The target was a tail assembly chaperone, or possibly one domain of it.

Target sequence: MDFNAKYNSRAAAEAGAPMQILDPITGEPIMDGDKPCRVIVRGVASKSMQAKLRAKQKAAMMSKKAKGDDEEDEARVMEDVHMQLIEGAAPFVVGFENVERDGKPATVDDVEWFLDLTFPEMGVKEDKDGNTITDKDGSPVFEMKNSPFARQIGEFAGKQANFLGNAKSG

Starting minibinder: EEEEEEEELLLLLLREAEDPFSIFVLLIKALLDDDDDDGRGFYLIFSDVFDRINDFYFIIFWLFFSRYFGDDDVDEIYRFYRRRR

The two are predicted to dock like this:
Amino acid sequence: MDFNAKYNSRAAAEAGAPMQILDPITGEPIMDGDKPCRVIVRGVASKSMQAKLRAKQKAAMMSKKAKGDDEEDEARVMEDVHMQLIEGAAPFVVGFENVERDGKPATVDDVEWFLDLTFPEMGVKEDKDGNTITDKDGSPVFEMKNSPFARQIGEFAGKQANFLGNAKSG
Amino acid sequence: EEEEEEEELLLLLLREAEDPFSIFVLLIKALLDDDDDDGRGFYLIFSDVFDRINDFYFIIFWLFFSRYFGDDDVDEIYRFYRRRR
Repeated sequence: MDFNAKYNSRAAAEAGAPMQILDPITGEPIMDGDKPCRVIVRGVASKSMQAKLRAKQKAAMMSKKAKGDDEEDEARVMEDVHMQLIEGAAPFVVGFENVERDGKPATVDDVEWFLDLTFPEMGVKEDKDGNTITDKDGSPVFEMKNSPFARQIGEFAGKQANFLGNAKSG
Repeated sequence: EEEEEEEELLLLLLREAEDPFSIFVLLIKALLDDDDDDGRGFYLIFSDVFDRINDFYFIIFWLFFSRYFGDDDVDEIYRFYRRRR
């Protein structure tokens, strides 16, 4: 067995793997007829990604912010979450399959456009009757109400199994 | 006093959240609501939650964390996360 061919997760993560894009609300595969719409995603083990992330971390440390009064608004918090997801996820995208922007095939220059199409929505968990589901202490349980594309990319990139040469692809 | 109650509520919400993305969002909210400039204090309060997110969300959180806390705290949290991997 060639262990480099099967278990070199860093090289496979660097090349990227296709991720099936899912509808942010329904979770169903997004298709163009019978052709799946996909994003080619690098894994977190990629050397080029680790170098980019380290550079971003250094830049963040040089632009220190005070935790501030301007962060009280819940809408601003969710906007910051959205922008952080876009900035963090964009370097992981190396291409698209069957995705178009204004009639032209999408490229890596379109990644931020693509990620901005869907905004994260968080809310309280509800039962079938619309009642708030609570924990043992009576506090609401929060959950995401959708799966924005940046979330899908993050879940994919963080799973080493997506980048191994195993036959069981989904 | 009221901030302490909010942190306890956020900890309870984080313990019940099952989805790594929801955990990440709640961590960002907890960081923004925290008035303490001590990154080690934040880390100690929320350290159990970091086991339940994936590398992608930790890295994004760590970049966000880096905006607000000192270099020693930022490096310490990253090294702690790395040792667990």

Every structure and every effect on binding described here came from computation, and none from experiment.

## Mutant 1

The binder received Leu12→His, Ser22→Pro and Leu32→Val. Leu12 had grazed target Asp135 and Asp137, Ser22 had hydrogen-bonded to the backbone of target Met144, and Leu32 had brushed target Val77. The calculation disfavored the mutant and yielded no reliable complex. Proline cannot make serine's hydrogen bond, but any of the replacements could have been responsible.

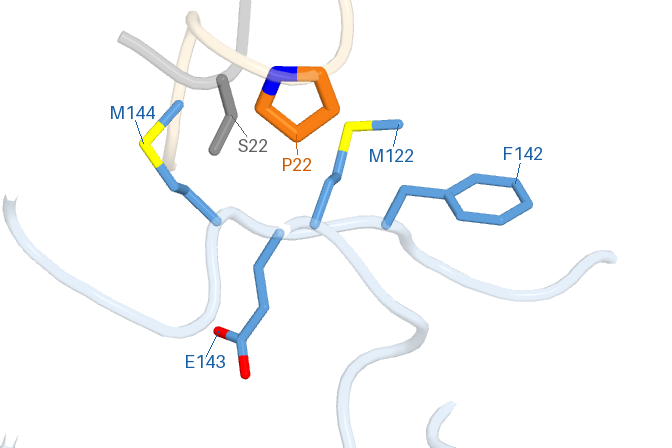
Binder Ser22→Pro near target Met122 and Met144, with the old side chain gray, the new one orange and target residues blue. Dashes in these pictures mark polar contacts in a single prediction; some don't hold up in repeat predictions, and the text doesn't count them.

## Mutant 2

Leu32→Gln altered only the binder's light contact with target Val77. This mutant was inferior by the score and could not be placed confidently. A polar amide was probably a poor neighbor for the nonpolar valine.

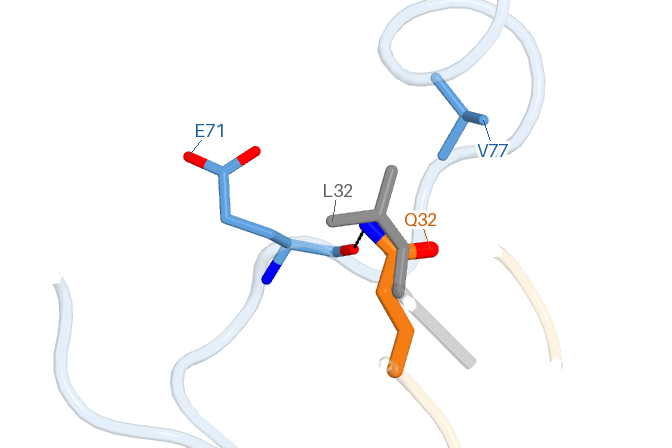
Binder Leu32→Gln near target Glu71 and Val77.

## Mutant 3

Leu12→Arg in the binder's first helix, beside target Asp135 and Asp137, accompanied Gly70→Pro in a loop that skimmed target Lys64. The calculation favored the pair, which became the best design so far. Arg12 hydrogen-bonded to target Ser139, Pro70 stayed near Lys64, and binder Asp71 gained a salt bridge to that lysine. Arginine may have suited the acidic surroundings and proline stiffened the loop, though their effects were not separated.

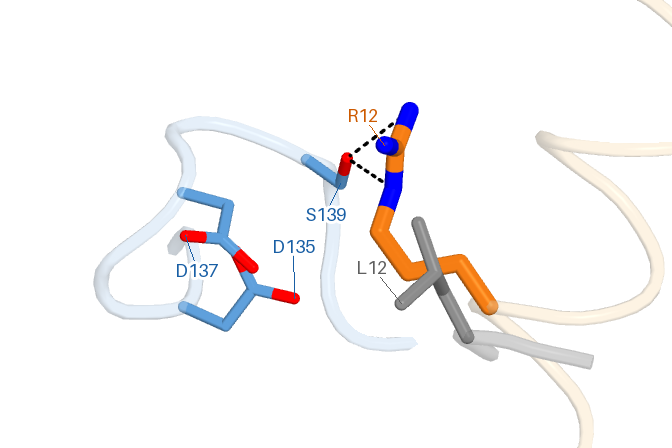
Binder Leu12→Arg near target Asp135, Asp137 and Ser139.

## Mutant 4

Leu32→Val shortened a binder side chain that now packed against target Val77 and Asp80. By the score, it was inferior to the best design so far. Valine only grazed those residues and target Glu71. Together with the glutamine result, this suggested a need for both leucine's reach and its nonpolar character.

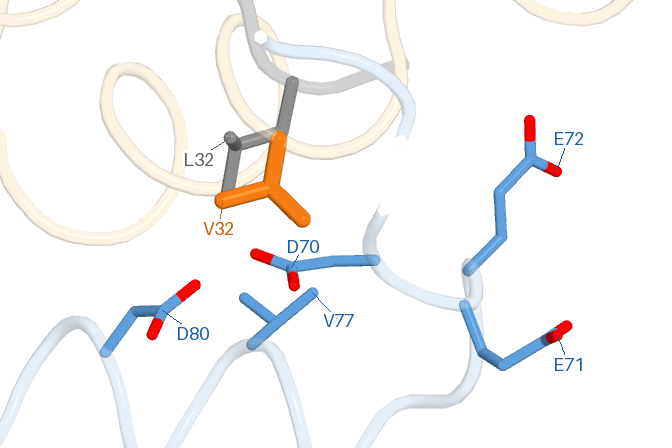
Binder Leu32→Val near target Glu71, Val77 and Asp80.

## Mutant 5

Asp35→Lys changed a binder loop residue with no lasting target contact, and Ile59→Asn changed a fourth-helix residue resting on target Leu53. The mutant was strongly disfavored by the calculation, and no dependable binding mode emerged. Lost hydrophobic packing at position 59 was the likelier cause, although it was not tested alone.

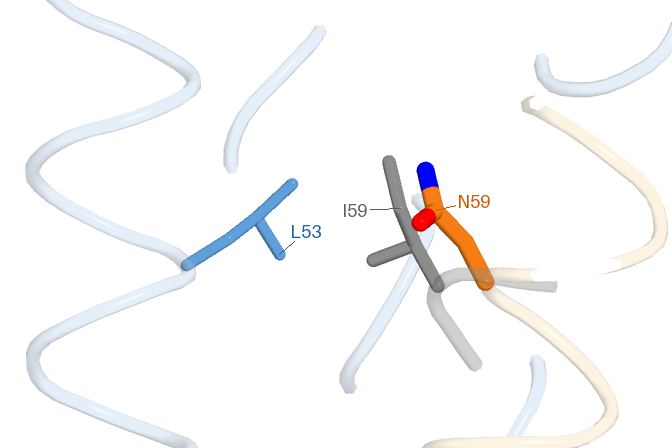
Binder Ile59→Asn near target Leu53, overlaid on the earlier pose.

## Mutant 6

Ile28→Ala, Ile60→Ala and Tyr78→Leu were combined. Binder Ile28 had packed on target Val81, and Ile60 on target Leu85 and Gly88, whereas Tyr78 had no steady partner. The score placed the mutant far below the best design so far, and its pose was uncertain. Truncating both isoleucines plausibly left gaps along the target helix.

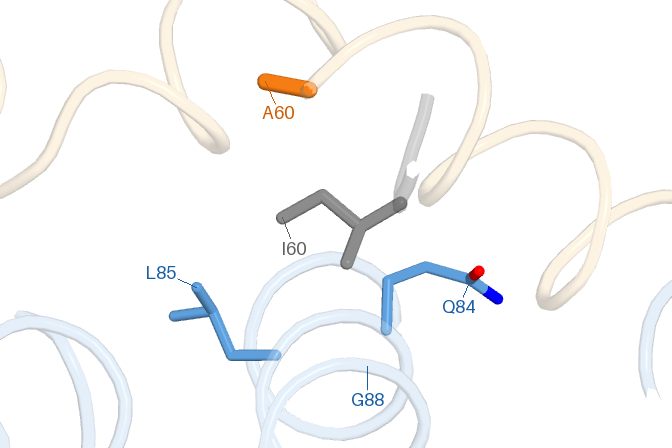
Binder Ile60→Ala near target Gln84, Leu85 and Gly88, overlaid on the earlier pose.

## Mutant 7

Asp19→Asn and Lys29→Gln neutralized binder residues that had formed salt bridges with target Arg151 and Glu74, respectively. The calculation heavily disfavored this combination and gave no trustworthy complex. Amides can hydrogen-bond but cannot pair charges, so one or both bridges probably mattered.

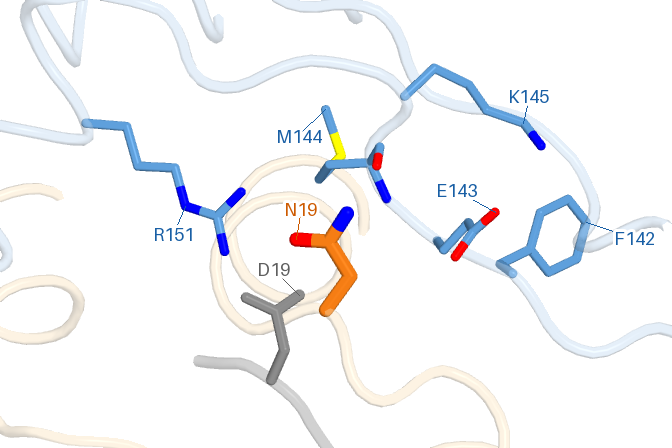
Binder Asp19→Asn near target Met144 and Arg151, overlaid on the earlier pose.

## Mutant 8

Phe21→Leu reduced a binder side chain lying against target Leu85, Met144, Pro148 and Arg151. It came with Arg67→Gln, whose arginine had paired with target Glu87 but also lain near the like-charged Lys65. The mutant proved superior by the score and became the best design so far. Leu21 kept the same partners, while Gln67 hydrogen-bonded to target Lys65 and packed on Ala60. Relief of repulsion may have outweighed the lost salt bridge, but the leucine could equally have helped.

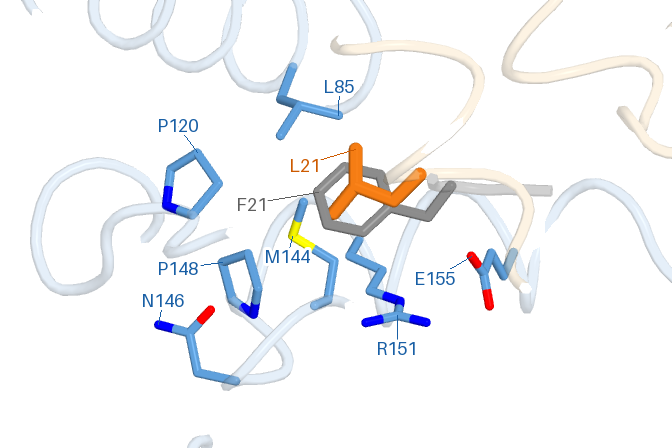
Binder Phe21→Leu near target Leu85, Met144, Pro148 and Arg151.

## Mutant 9

Tyr57→Phe and Phe64→Ile both lay in the binder's fourth helix, where Tyr57 had hydrogen-bonded to target Glu155 and Phe64 had packed on target Gln84. The result was far inferior by the score, with no credible pose. Removing the hydroxyl, the ring at position 64, or both could account for this.

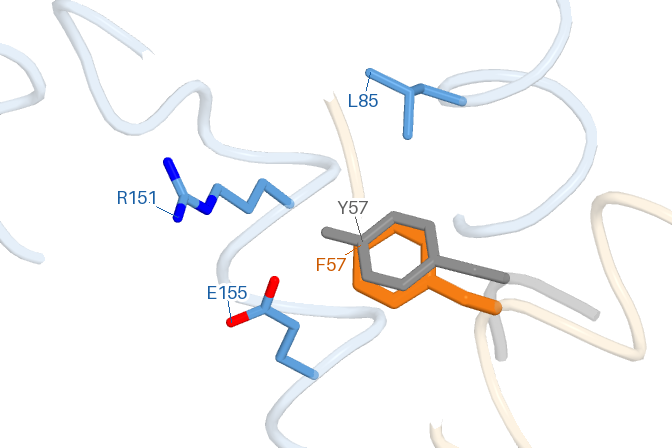
Binder Tyr57→Phe near target Arg151 and Glu155, overlaid on the earlier pose.

## Mutant 10

Glu16→Asn, Asp33→Lys and Asp35→Lys removed acidic groups from the binder. Glu16 had lain against target Asp135, Asp33 had brushed target Glu72, and Asp35 had made no steady contact. Favored by the calculation, this mutant became the best design so far. Asn16 hydrogen-bonded to target Asp135 and the Pro140 backbone, Lys33 packed on target Glu72, and Lys35 grazed target Lys67. Reduced repulsion between acids was a plausible shared explanation. Tolerance of Lys35 here also pointed further toward Ile59→Asn as the problem in mutant 5.

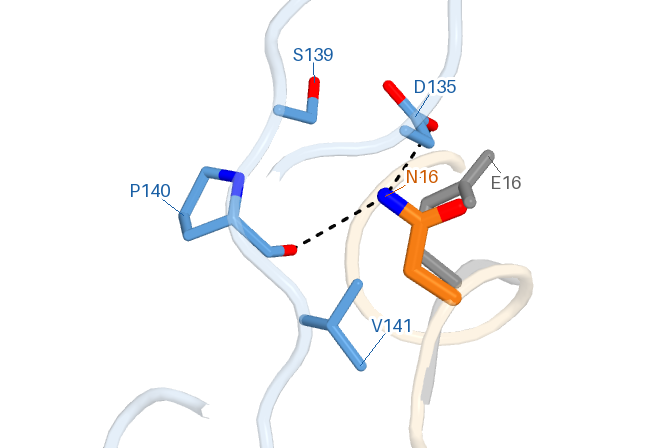
Binder Glu16→Asn near target Asp135, Pro140 and Val141.

## Mutant 11

Phe56→Thr was paired with Gln67→Tyr. Binder Phe56 had nestled among target Leu85, Gly88, Ala89, Phe92 and Gly154, and Gln67 had lain against target Ala60 and Lys65. The calculation disfavored the mutant by a wide margin, leaving its placement unresolved. Threonine was probably too small and polar for the pocket, although the bulky tyrosine may also have interfered.

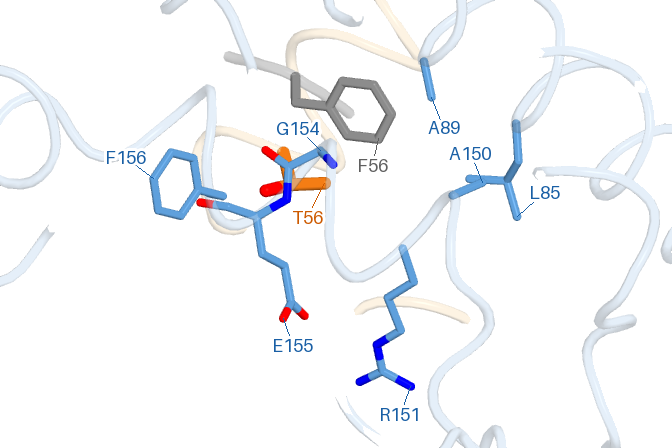
Binder Phe56→Thr near target Leu85, Ala89 and Gly154.

## Mutant 12

Asp36→Ser and Leu63→Ser affected binder residues that had, respectively, skimmed target Lys67 and packed on target Lys56 and Gln57. The score was essentially unchanged, and neither replacement was kept. Ser36 still skimmed the lysine, while Ser63 only grazed leucine's former partners. Packing against these flexible, polar side chains apparently contributed little.

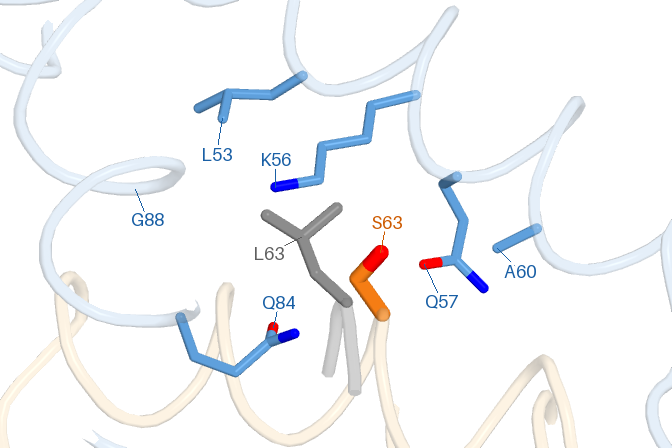
Binder Leu63→Ser near target Lys56, Gln57 and Ala60.

## Mutant 13

Leu13→Gln put an amide where the binder's first helix met target Pro140 and Phe142. The calculation was indifferent, so the best design so far stood. Glutamine still packed on Phe142, suggesting that a polar side chain of similar length could serve here.

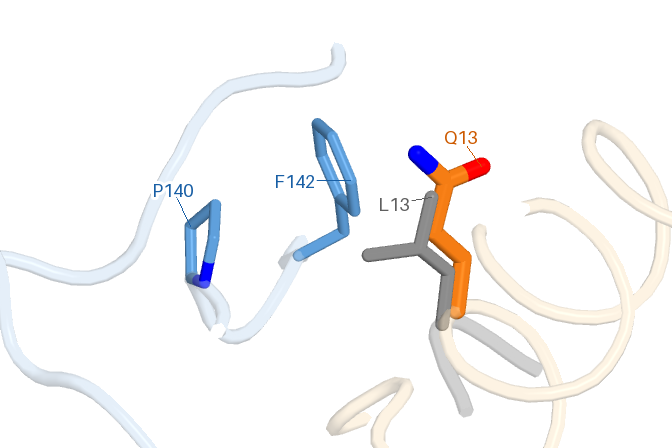
Binder Leu13→Gln near target Pro140 and Phe142.

## Mutant 14

Phe24→Leu removed a ring in the binder's second helix that had packed on target Val81 and Gln84. This mutant was superior by the score and was adopted as the best design so far. Leu24 had no steady target contact, but binder Ile59 now reached target Phe92, Ile60 reached target Gln84, and the Leu31 backbone hydrogen-bonded to target Lys67. The smaller residue may have let its neighbors settle more closely.

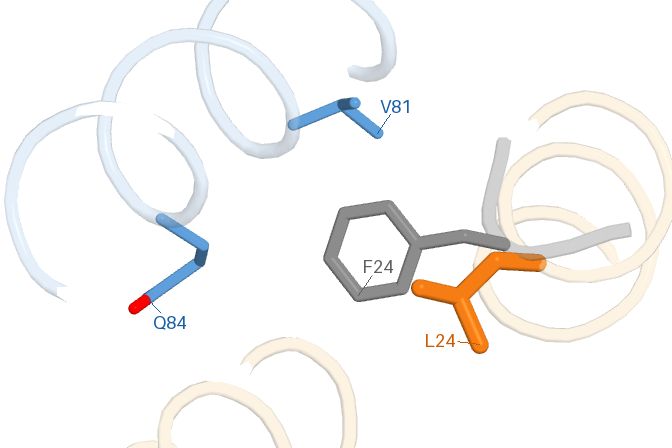
Binder Phe24→Leu near target Val81 and Gln84.

## Mutant 15

Ile28→Ala was tested alone, at a binder position now only lightly touching target Val77 and Val81. The calculation disfavored it. Alanine retained those marginal contacts, but binder Phe64 lost its packing on target Gln84. Isoleucine may therefore have supported the neighboring interface residues.

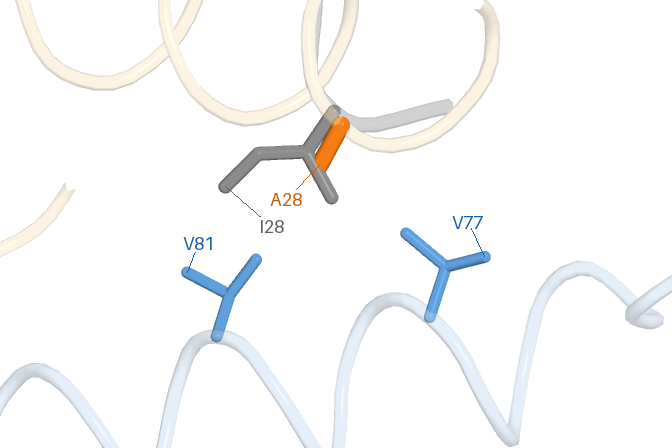
Binder Ile28→Ala near target Val77 and Val81.

## Mutant 16

Ile28→Ala was repeated with Ile23→Leu, at a binder position lacking steady target contact. By the score, the pair was far inferior to the best design so far. Ala28 grazed only target Val77, and the binder lost the Leu31 backbone bond to target Lys67. Leu23 gained no partner, so its own contacts did not explain why the penalty exceeded that of Ala28 alone.

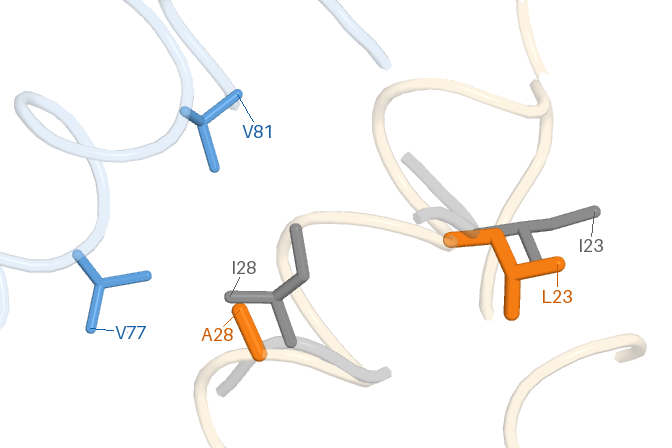
Binder Ile28→Ala and Ile23→Leu, with target Val77 and Val81.

## Mutant 17

Leu9→Glu accompanied Ser22→Val. Binder Leu9 had no steady partner, while Ser22 had packed on target Met122 and Glu143 and hydrogen-bonded to the Met144 backbone. The calculation neither favored nor disfavored the mutant, and it was not retained. Glu9 brushed target Ser139, and Val22 packed on target Met122, Phe142, Glu143 and Met144. Added packing may have offset the missing hydrogen bond.

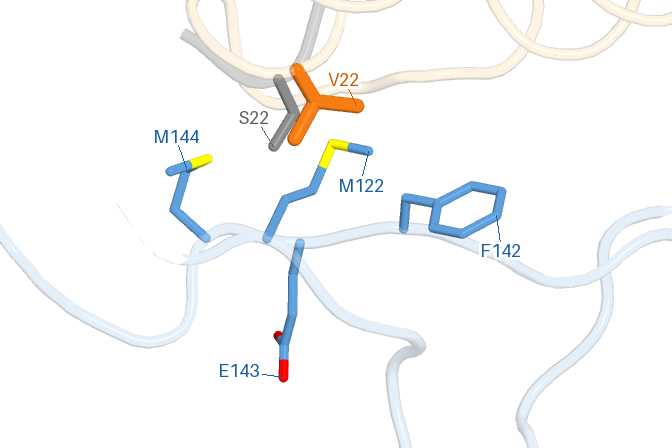
Binder Ser22→Val near target Met122, Phe142, Glu143 and Met144.

## Preferences of the target

The best design overall was mutant 14, which carried Leu12→Arg, Glu16→Asn, Phe21→Leu, Phe24→Leu, Asp33→Lys, Asp35→Lys, Arg67→Gln and Gly70→Pro. It was far superior to the starting design by the score, and its interface was predicted with confidence.

Final sequence: EEEEEEEELLLRLLRNAEDPLSILVLLIKALLKDKDDDGRGFYLIFSDVFDRINDFYFIIFWLFFSQYFPDDDVDEIYRFYRRRR

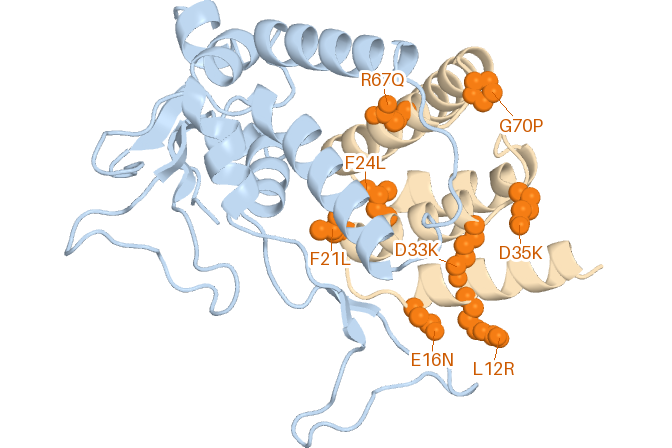
The final complex, with the target pale blue, the binder pale orange and side chains differing from the start as orange spheres.

The predictions favored a hydrophobic center built from the binder's second and fourth helices, although much of the evidence came from combined replacements. Binder Phe56 filled the pocket around target Leu85, Ala89 and Phe92, supported by Ile59, Ile60 and Phe64. Leucine sufficed at binder position 21 and was preferable to phenylalanine at 24, while Ile28 and Leu32 were best left full-sized and nonpolar.

Around this center, the predictions favored complementary polar groups: binder Asp19 opposite target Arg151, Tyr57 opposite target Glu155, and Lys29 near target Glu74, though that last salt bridge was absent from the final model. Favored designs also had arginine at binder position 12 and asparagine at 16 beside the target's acidic Asp135 loop, lysine at 33 beside target Glu72, and glutamine at 67 beside target Lys65. Binder positions 13, 36 and 63 appeared permissive, and 22 accepted serine or valine. The features to avoid, according to the predictions, were small or polar residues at the central packing positions, loss of the polar anchors, and like charges facing each other across the interface.